User: The target is the DRBM domain-containing protein from Sistotremastrum, and the binder is a 64-residue minibinder. How does the starting design sit?
Target sequence: MADFKAVILGHTFVSSTQKPYVTQLTELAAQNRVTLEWAEVREGPEQTTIWYCYPIVNGQAWASYNQAGSSKKEAKEKSAAETVRMLRRSNGGK
Starting design: QEEEEERERIFKSFVQGYKIFLKANKRRPSKREVEKFVRTFIEQAFEDEEEREEFLRKVARFLQ

Predicted complex (target, then binder):
Amino acid sequence: MADFKAVILGHTFVSSTQKPYVTQLTELAAQNRVTLEWAEVREGPEQTTIWYCYPIVNGQAWASYNQAGSSKKEAKEKSAAETVRMLRRSNGGK
Amino acid sequence: QEEEEERERIFKSFVQGYKIFLKANKRRPSKREVEKFVRTFIEQAFEDEEEREEFLRKVARFLQ
Repeated sequence: MADFKAVILGHTFVSSTQKPYVTQLTELAAQNRVTLEWAEVREGPEQTTIWYCYPIVNGQAWASYNQAGSSKKEAKEKSAAETVRMLRRSNGGK
Repeated sequence: QEEEEERERIFKSFVQGYKIFLKANKRRPSKREVEKFVRTFIEQAFEDEEEREEFLRKVARFLQ
């Protein structure tokens, strides 16, 4: 079973305007036989719904990359982008 | 101090992530599942073992 952190670090991601990070991560997971799922929770008052999402990789919650959005799709995309961003910062910085 | 603000930001992120974790589970997570969640979060948020240990103590107080 592939280490998905290493797979992400080795991959060249494309601009999100033409191909969402969620799509790119999903394809990458499938190509490497990694199970990628998402925790998705709605919160807030009835008329000001906020969605929170984080990835679940091979059953393991990657909750440090949780993000909020006004829709499920937005929160999920933000979380996908945050995952890539934070993994790259950890590998290349500090 | 910027480091104190960063640690507080990470703790707020932990609290938010934990709330999502509880809501996403159909049933109450076991102690073992909670421990795995916490360990994974801390390992991803910090590289330094001393920072991880300090954060774990803060999390343990929160989860009591």

Model: Two of its helices hold the target. On helix 1, I20 lies against the target's strand residues V41, Y52 and Y54 and loop residue N66. K23 pairs with the target's E43, Q16 rests on Y52, and S13 hydrogen-bonds N66. On helix 2, F37 and F41 cover the target loop around A61, A63 and S64, T40 bonds Q60, and Q44 reaches W62, S64 and Y65. Every structure and every binding effect discussed here comes from computation, not from the bench.

User: Round one makes three substitutions in that template: G17H, K23D and Q44L. What happens?

Model: The triple variant is predicted to bind far worse, so the template stays. The model no longer places the binder confidently, leaving no new contacts to read. Before the change, K23 paired with the target's E43, and Q44 bonded S64. K23D probably hurts, since it sets a negative charge near a negative one, but the three changes can't be separated.

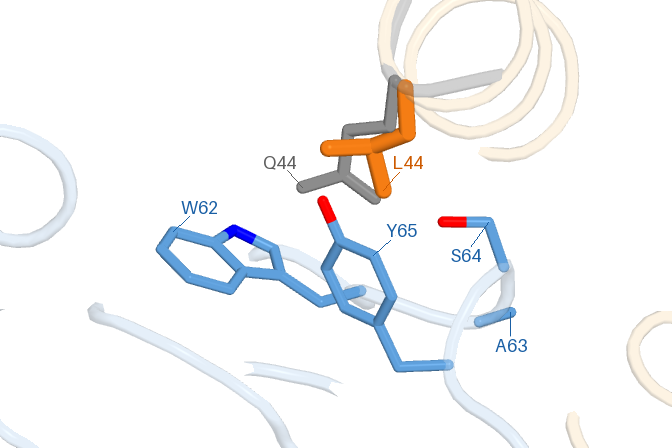
Q44L, with the old side chain in gray, the new one in orange laid onto the earlier design's pose, and target residues W62, A63, S64 and Y65 in blue. The close-ups each come from a single predicted structure, whose polar contacts are dashed; the text goes by what most predictions agree on, which may be fewer bonds.

User: What about Q16R/I20V/A24T, all on helix 1?

Model: This set is predicted to bind better, and all three become part of the template. R16 still rests on the target's Y52 and now also hydrogen-bonds N66. V20 keeps V41, Y52 and Y54 but gives up N66, while T24 settles against A39, which A24 only grazed. The added contacts from R16 and T24 may explain the gain, though nothing here shows which substitution matters most.

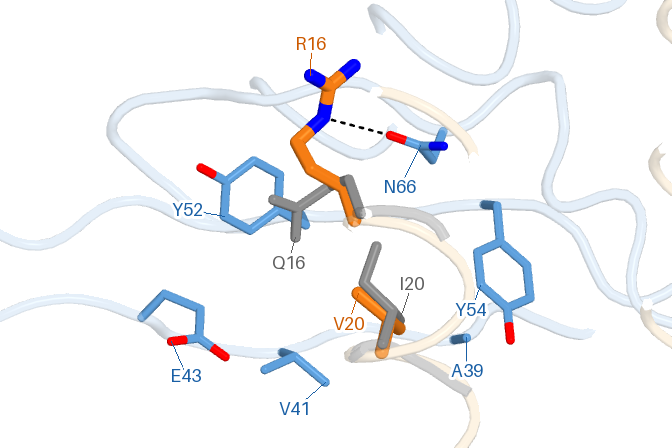
I20V and Q16R beside target residues A39, V41, E43, Y52, Y54 and N66.

User: Next come V20A, F41L and E47R on the new template.

Model: Together they are predicted to bind far worse, and the template is unchanged. No trustworthy placement comes back. V20 had been filling space against the target's V41, Y52 and Y54, and F41 had covered A63 and S64; E47, in a loop, only grazed S90. Alanine and leucine probably cover less of those surfaces, but the blame stays shared.

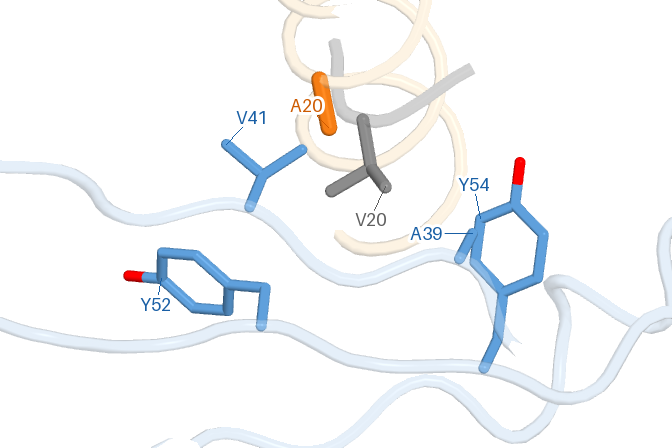
V20A, laid onto the earlier design's pose, with target residues A39, V41, Y52 and Y54.

User: Does K19R/F41Y/Q44E do any better with that loop?

Model: It is predicted to bind far worse, and the template holds. The modelled complex is again too uncertain to interpret. K19 had no steady contact to lose, whereas F41 lay on A63 and S64, and Q44 touched W62 and Y65 and bonded S64. Q44E brings a negative charge and F41Y a hydroxyl to that loop; either could be unwelcome, and the contacts don't say which.

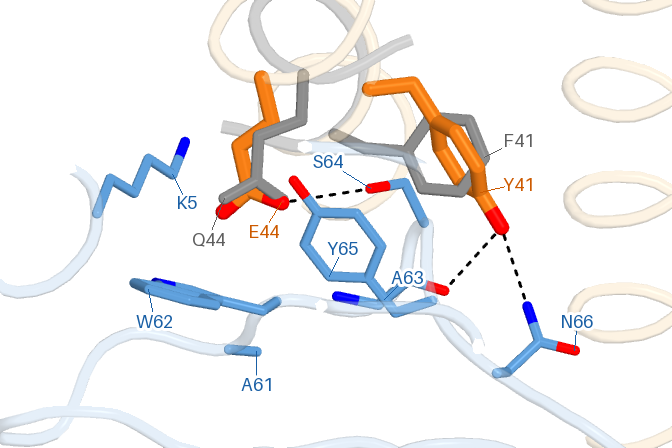
Q44E and F41Y near target residues K5, A61, W62, A63, S64, Y65 and N66.

User: Then G17P, F21L and F41I?

Model: That combination is predicted to bind far worse, so it is dropped. The pose is lost. G17 sits mid-helix, close to the target's Y54, A63 and N66; F21 lightly meets Y54; F41 covers A63 and S64. Proline commonly disrupts a helix, which makes G17P a likely culprit, though F41I also removes an aromatic ring.

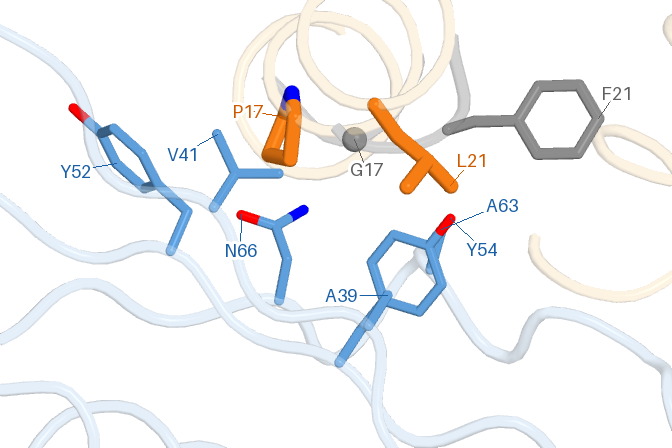
G17P and F21L, laid onto the earlier design's pose, with target residues A39, V41, Y52, Y54, A63 and N66.

User: And E2K, S13T and E47T?

Model: The trio is predicted to bind far worse, and the template stays put. The prediction gives no dependable pose. E2 had no steady partner and E47 only skimmed S90, while S13 bonded the target's N66 through both its backbone and its side chain. Those old contacts don't explain so large a drop.

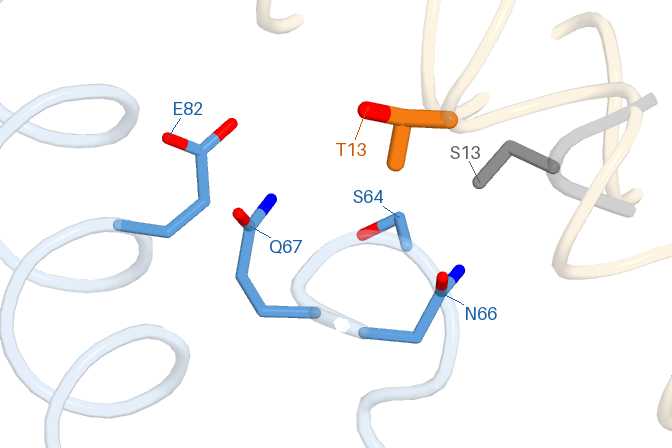
S13T with target residues S64, N66, Q67 and E82.

User: How does F21Y/T40D/A45S fare?

Model: It is predicted to bind better, and all three substitutions are carried forward. D40 keeps T40's hydrogen bond to the target's Q60, S45 adds one to S64, and Y21 still only touches Y54. The unchanged Q44 now bonds the backbone of A61, A63 and S64, in place of its earlier bond to S64, while K36 loses its hold on Q60. The richer polar contact with the loop plausibly helps, but the three aren't tested apart.

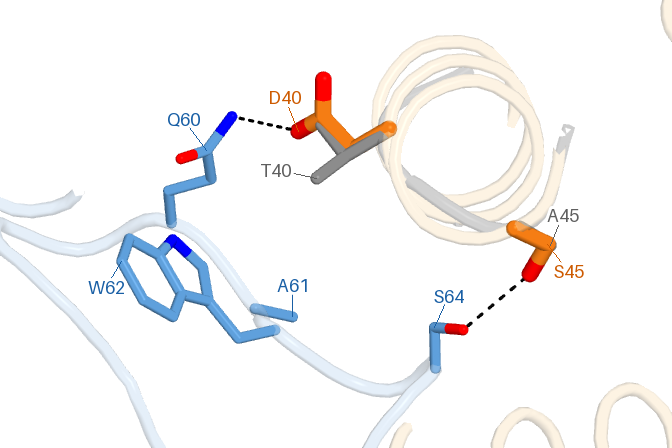
T40D and A45S beside target residues Q60, A61, W62 and S64.

User: From that template, what do S13T, K31R and K58R do?

Model: They are predicted to bind about equally well, so the template is kept. T13 gives up the side-chain bond to the target's N66 but keeps the backbone one, and it now rests on S64. The two lysine-to-arginine changes have no steady target contact before or after. Threonine's extra methyl may make up for the lost bond.

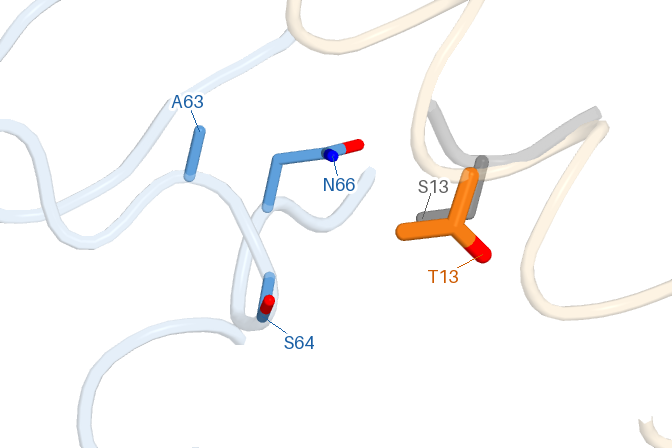
S13T near target residues A63, S64 and N66.

User: S13T returns in the next round, now with V20S and D40E.

Model: This version is predicted to bind far worse, and the template remains. There is no reliable pose. V20 had been nestled among the target's A39, V41, Y52 and Y54, and D40 had bonded Q60. Since S13T was just tolerated in this template, suspicion falls on the other two: serine is smaller and more polar than valine, a poor match for that patch. D40E can't be cleared, however.

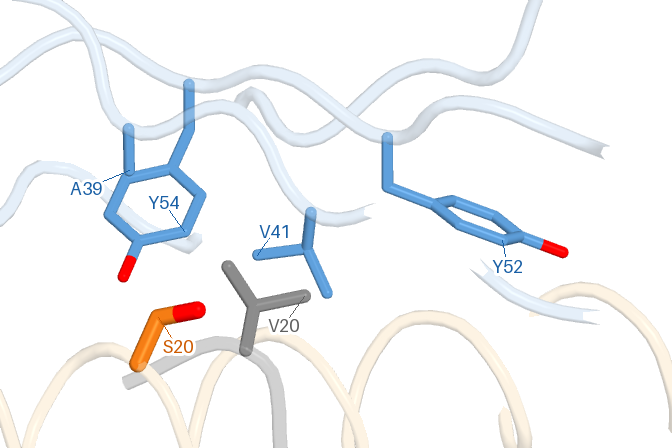
V20S with target residues A39, V41, Y52 and Y54.

User: What if V20 goes back to isoleucine, in V20I/K36E/Q44N?

Model: The variant is predicted to bind worse, though less drastically, and the template stands. I20 trades the target's A39 for N66, and E36 loses K36's light touch on Q60. N44 keeps Y65 and gains a bond to K5, but loses W62, S64 and the bonds to the loop's backbone. Asparagine's shorter side chain may be the main cost, with the other two changes still in play.

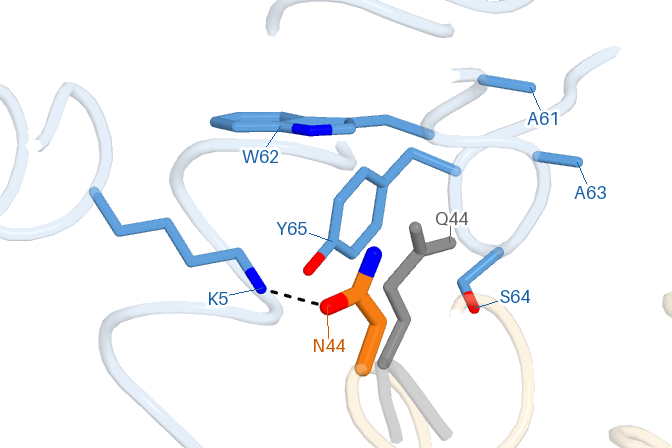
Q44N with target residues K5, A61, W62, A63, S64 and Y65.

User: Now K12R, S13T and K58R.

Model: The set is predicted to bind about as well as before, so nothing is carried forward. R12 and R58 have no steady target contact, like the lysines they replace. T13 again keeps its backbone bond to the target's N66 and leans on S64, while the unchanged R16 gains contact with N66. These swaps preserve charge at positions away from the interface, which fits the small effect.

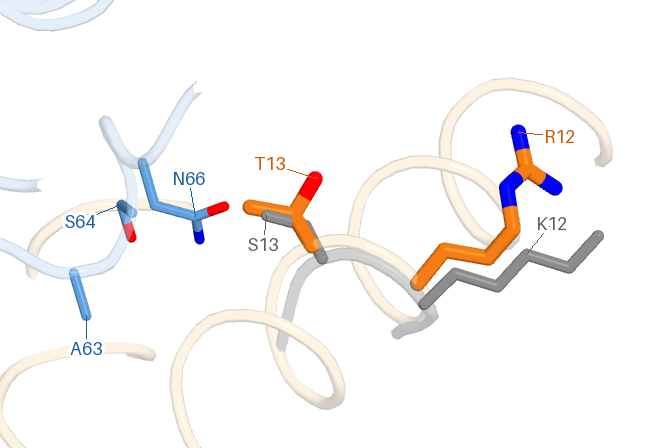
S13T and K12R near target residues A63, S64 and N66.

User: How about V20G/Y21L/E47H?

Model: It is predicted to bind far worse, and the template is retained. G20 only grazes the target's V41 and Y54, and nearby K23 loses both V41 and its salt bridge to E43, while T24 leaves A39. L21 still just meets Y54, and H47 shifts its light contact from S90 to K94. Glycine has no side chain to fill the patch, the likeliest reason for the loss.

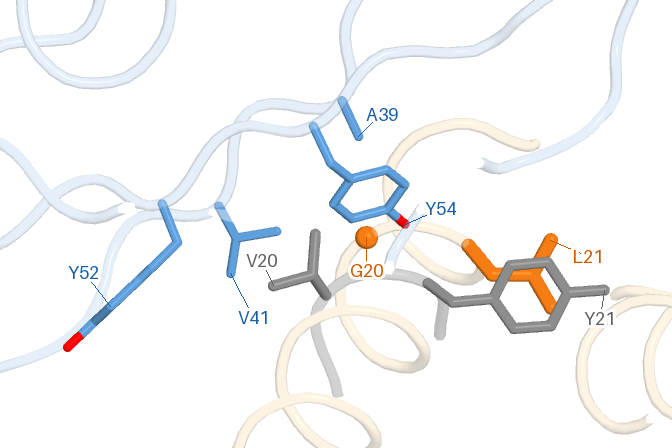
V20G and Y21L beside target residues A39, V41, Y52 and Y54.

User: Would larger side chains help, as in R16L/V20M, with F41Q alongside?

Model: No: the triple is predicted to bind far worse, and the template persists. L16 and M20 both touch the target's Y52 and N66, but R16's bond to N66 goes, as do S13's side-chain bond and T24's contact with A39. Q41 swaps F41's coverage of A63 and S64 for bonds to the loop's backbone. Many contacts survive, so they don't fully account for the drop; losing the aromatic ring may contribute.

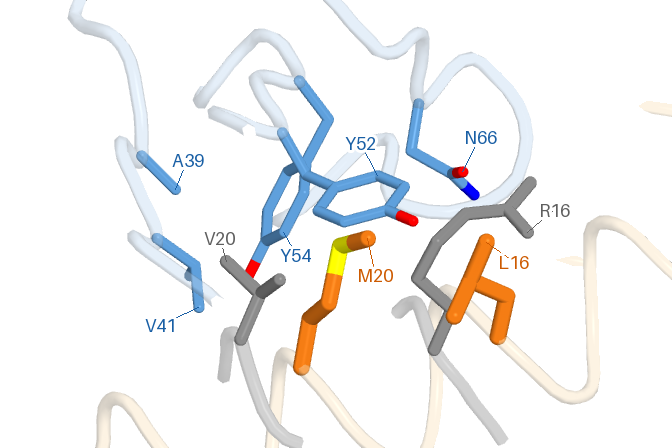
V20M and R16L near target residues A39, V41, Y52, Y54 and N66.

User: Next, G17S, K36R and F41E.

Model: These are predicted to bind far worse, so the template is untouched. The binder can't be placed with confidence. G17 had lightly met the target's Y54 and N66, K36 had grazed Q60, and F41 had covered A63 and S64. Putting a charge where an aromatic ring lay is the probable problem, though G17S could add to it.

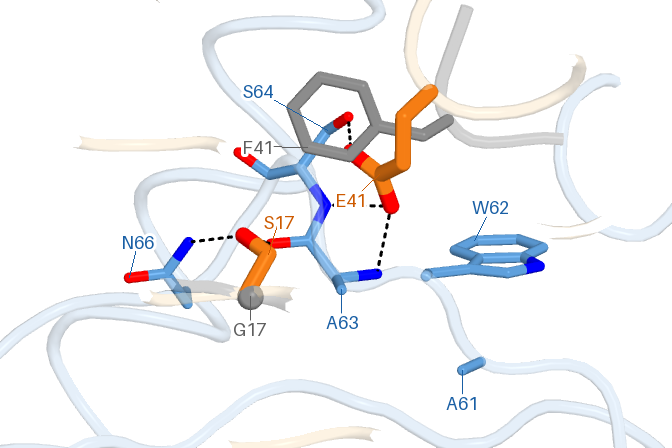
F41E and G17S with target residues A61, W62, A63, S64 and N66.

User: And K23M/F37A/Q44H?

Model: It is predicted to bind far worse, and the template survives. The binder shifts on the target. M23 keeps V41 but cannot pair with E43, A37 loses A61 and A63, and H44 leaves the 61–65 loop for K5 and L87. E6 picks up salt bridges to R85 and R89, evidently without compensating. Losing both a charge pair and an aromatic contact plausibly explains much of this.

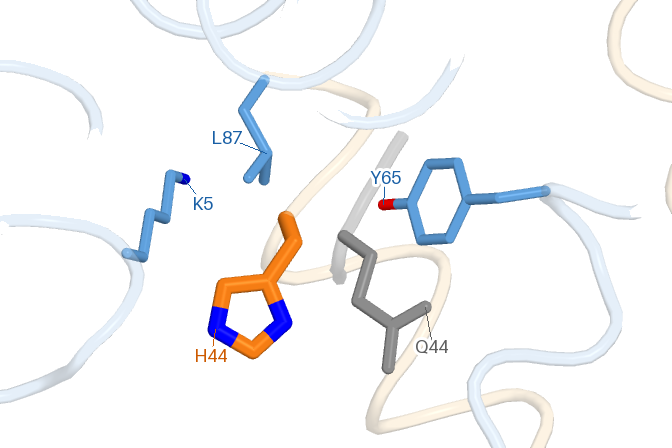
Q44H, with the old binder laid onto the new pose, and target residues K5, Y65 and L87.

User: What of G17I, D40T and E47I?

Model: The combination is predicted to bind far worse, leaving the template as it was. No steady pose emerges. G17 had sat close to the target's Y54 and N66, D40 had bonded Q60, and E47 had skimmed S90. Isoleucine's bulk at 17 may crowd the interface, but the three effects can't be divided.

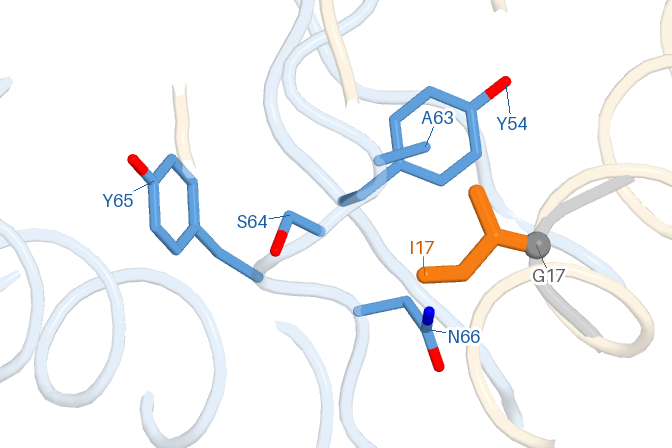
G17I, laid onto the earlier design's pose, with target residues Y54, A63, S64, Y65 and N66.

User: Which design comes out on top, and how does it compare with the start?

Model: The best is the template from the F21Y/T40D/A45S round, which also carries Q16R/I20V/A24T. It is predicted to bind far better than the starting design, with a confidently modelled interface.
Final design: QEEEEERERIFKSFVRGYKVYLKTNKRRPSKREVEKFVRDFIEQSFEDEEEREEFLRKVARFLQ

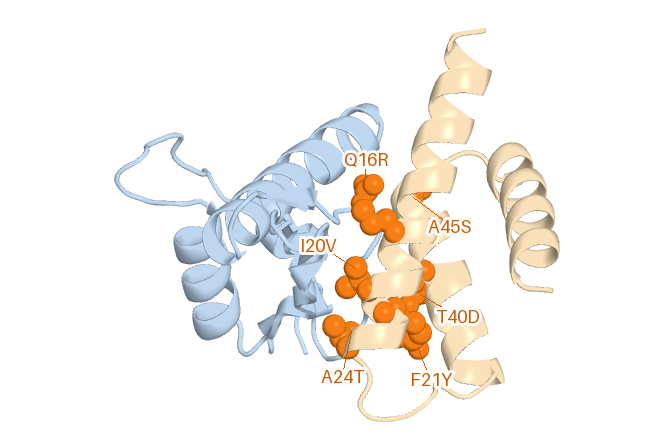
The whole final complex, with the target in pale blue, the binder in pale orange, and the side chains that differ from the start as orange spheres.

User: So what does this target want from a binder?

Model: The predictions favor a snug helix 1 against the strands and a helix 2 that covers the loop while bonding to it.

On helix 1, position 20 wants a mid-sized, branched hydrophobic side chain against the target's A39, V41, Y52 and Y54. Valine serves best so far; sets with alanine, serine, glycine or methionine all fall far behind, and isoleucine appears in a milder loss. Keep a positive charge at 23 for E43, arginine at 16 for Y52 and N66, and threonine at 24 for A39. Position 13 accepts serine or threonine in the final template. Glycine at 17 looks worth keeping: histidine, proline, serine and isoleucine all appear in failed sets.

On helix 2, keep phenylalanine at 41 over A63 and S64, since leucine, isoleucine, tyrosine, glutamine and glutamate all come with large losses. F37 likely matters for A61 and A63, though it is tested only once, in company. Glutamine at 44 suits the loop's backbone and W62; leucine, glutamate, asparagine and histidine all accompany losses. Aspartate at 40 and serine at 45 add polar contacts to Q60 and S64.

Avoid negative charge near E43, and polar or undersized residues at 20. Be wary of changing E47: its contact is slight, yet every set that alters it does far worse. Because substitutions were always made in threes, most of these lessons are strong hints, not isolated proofs.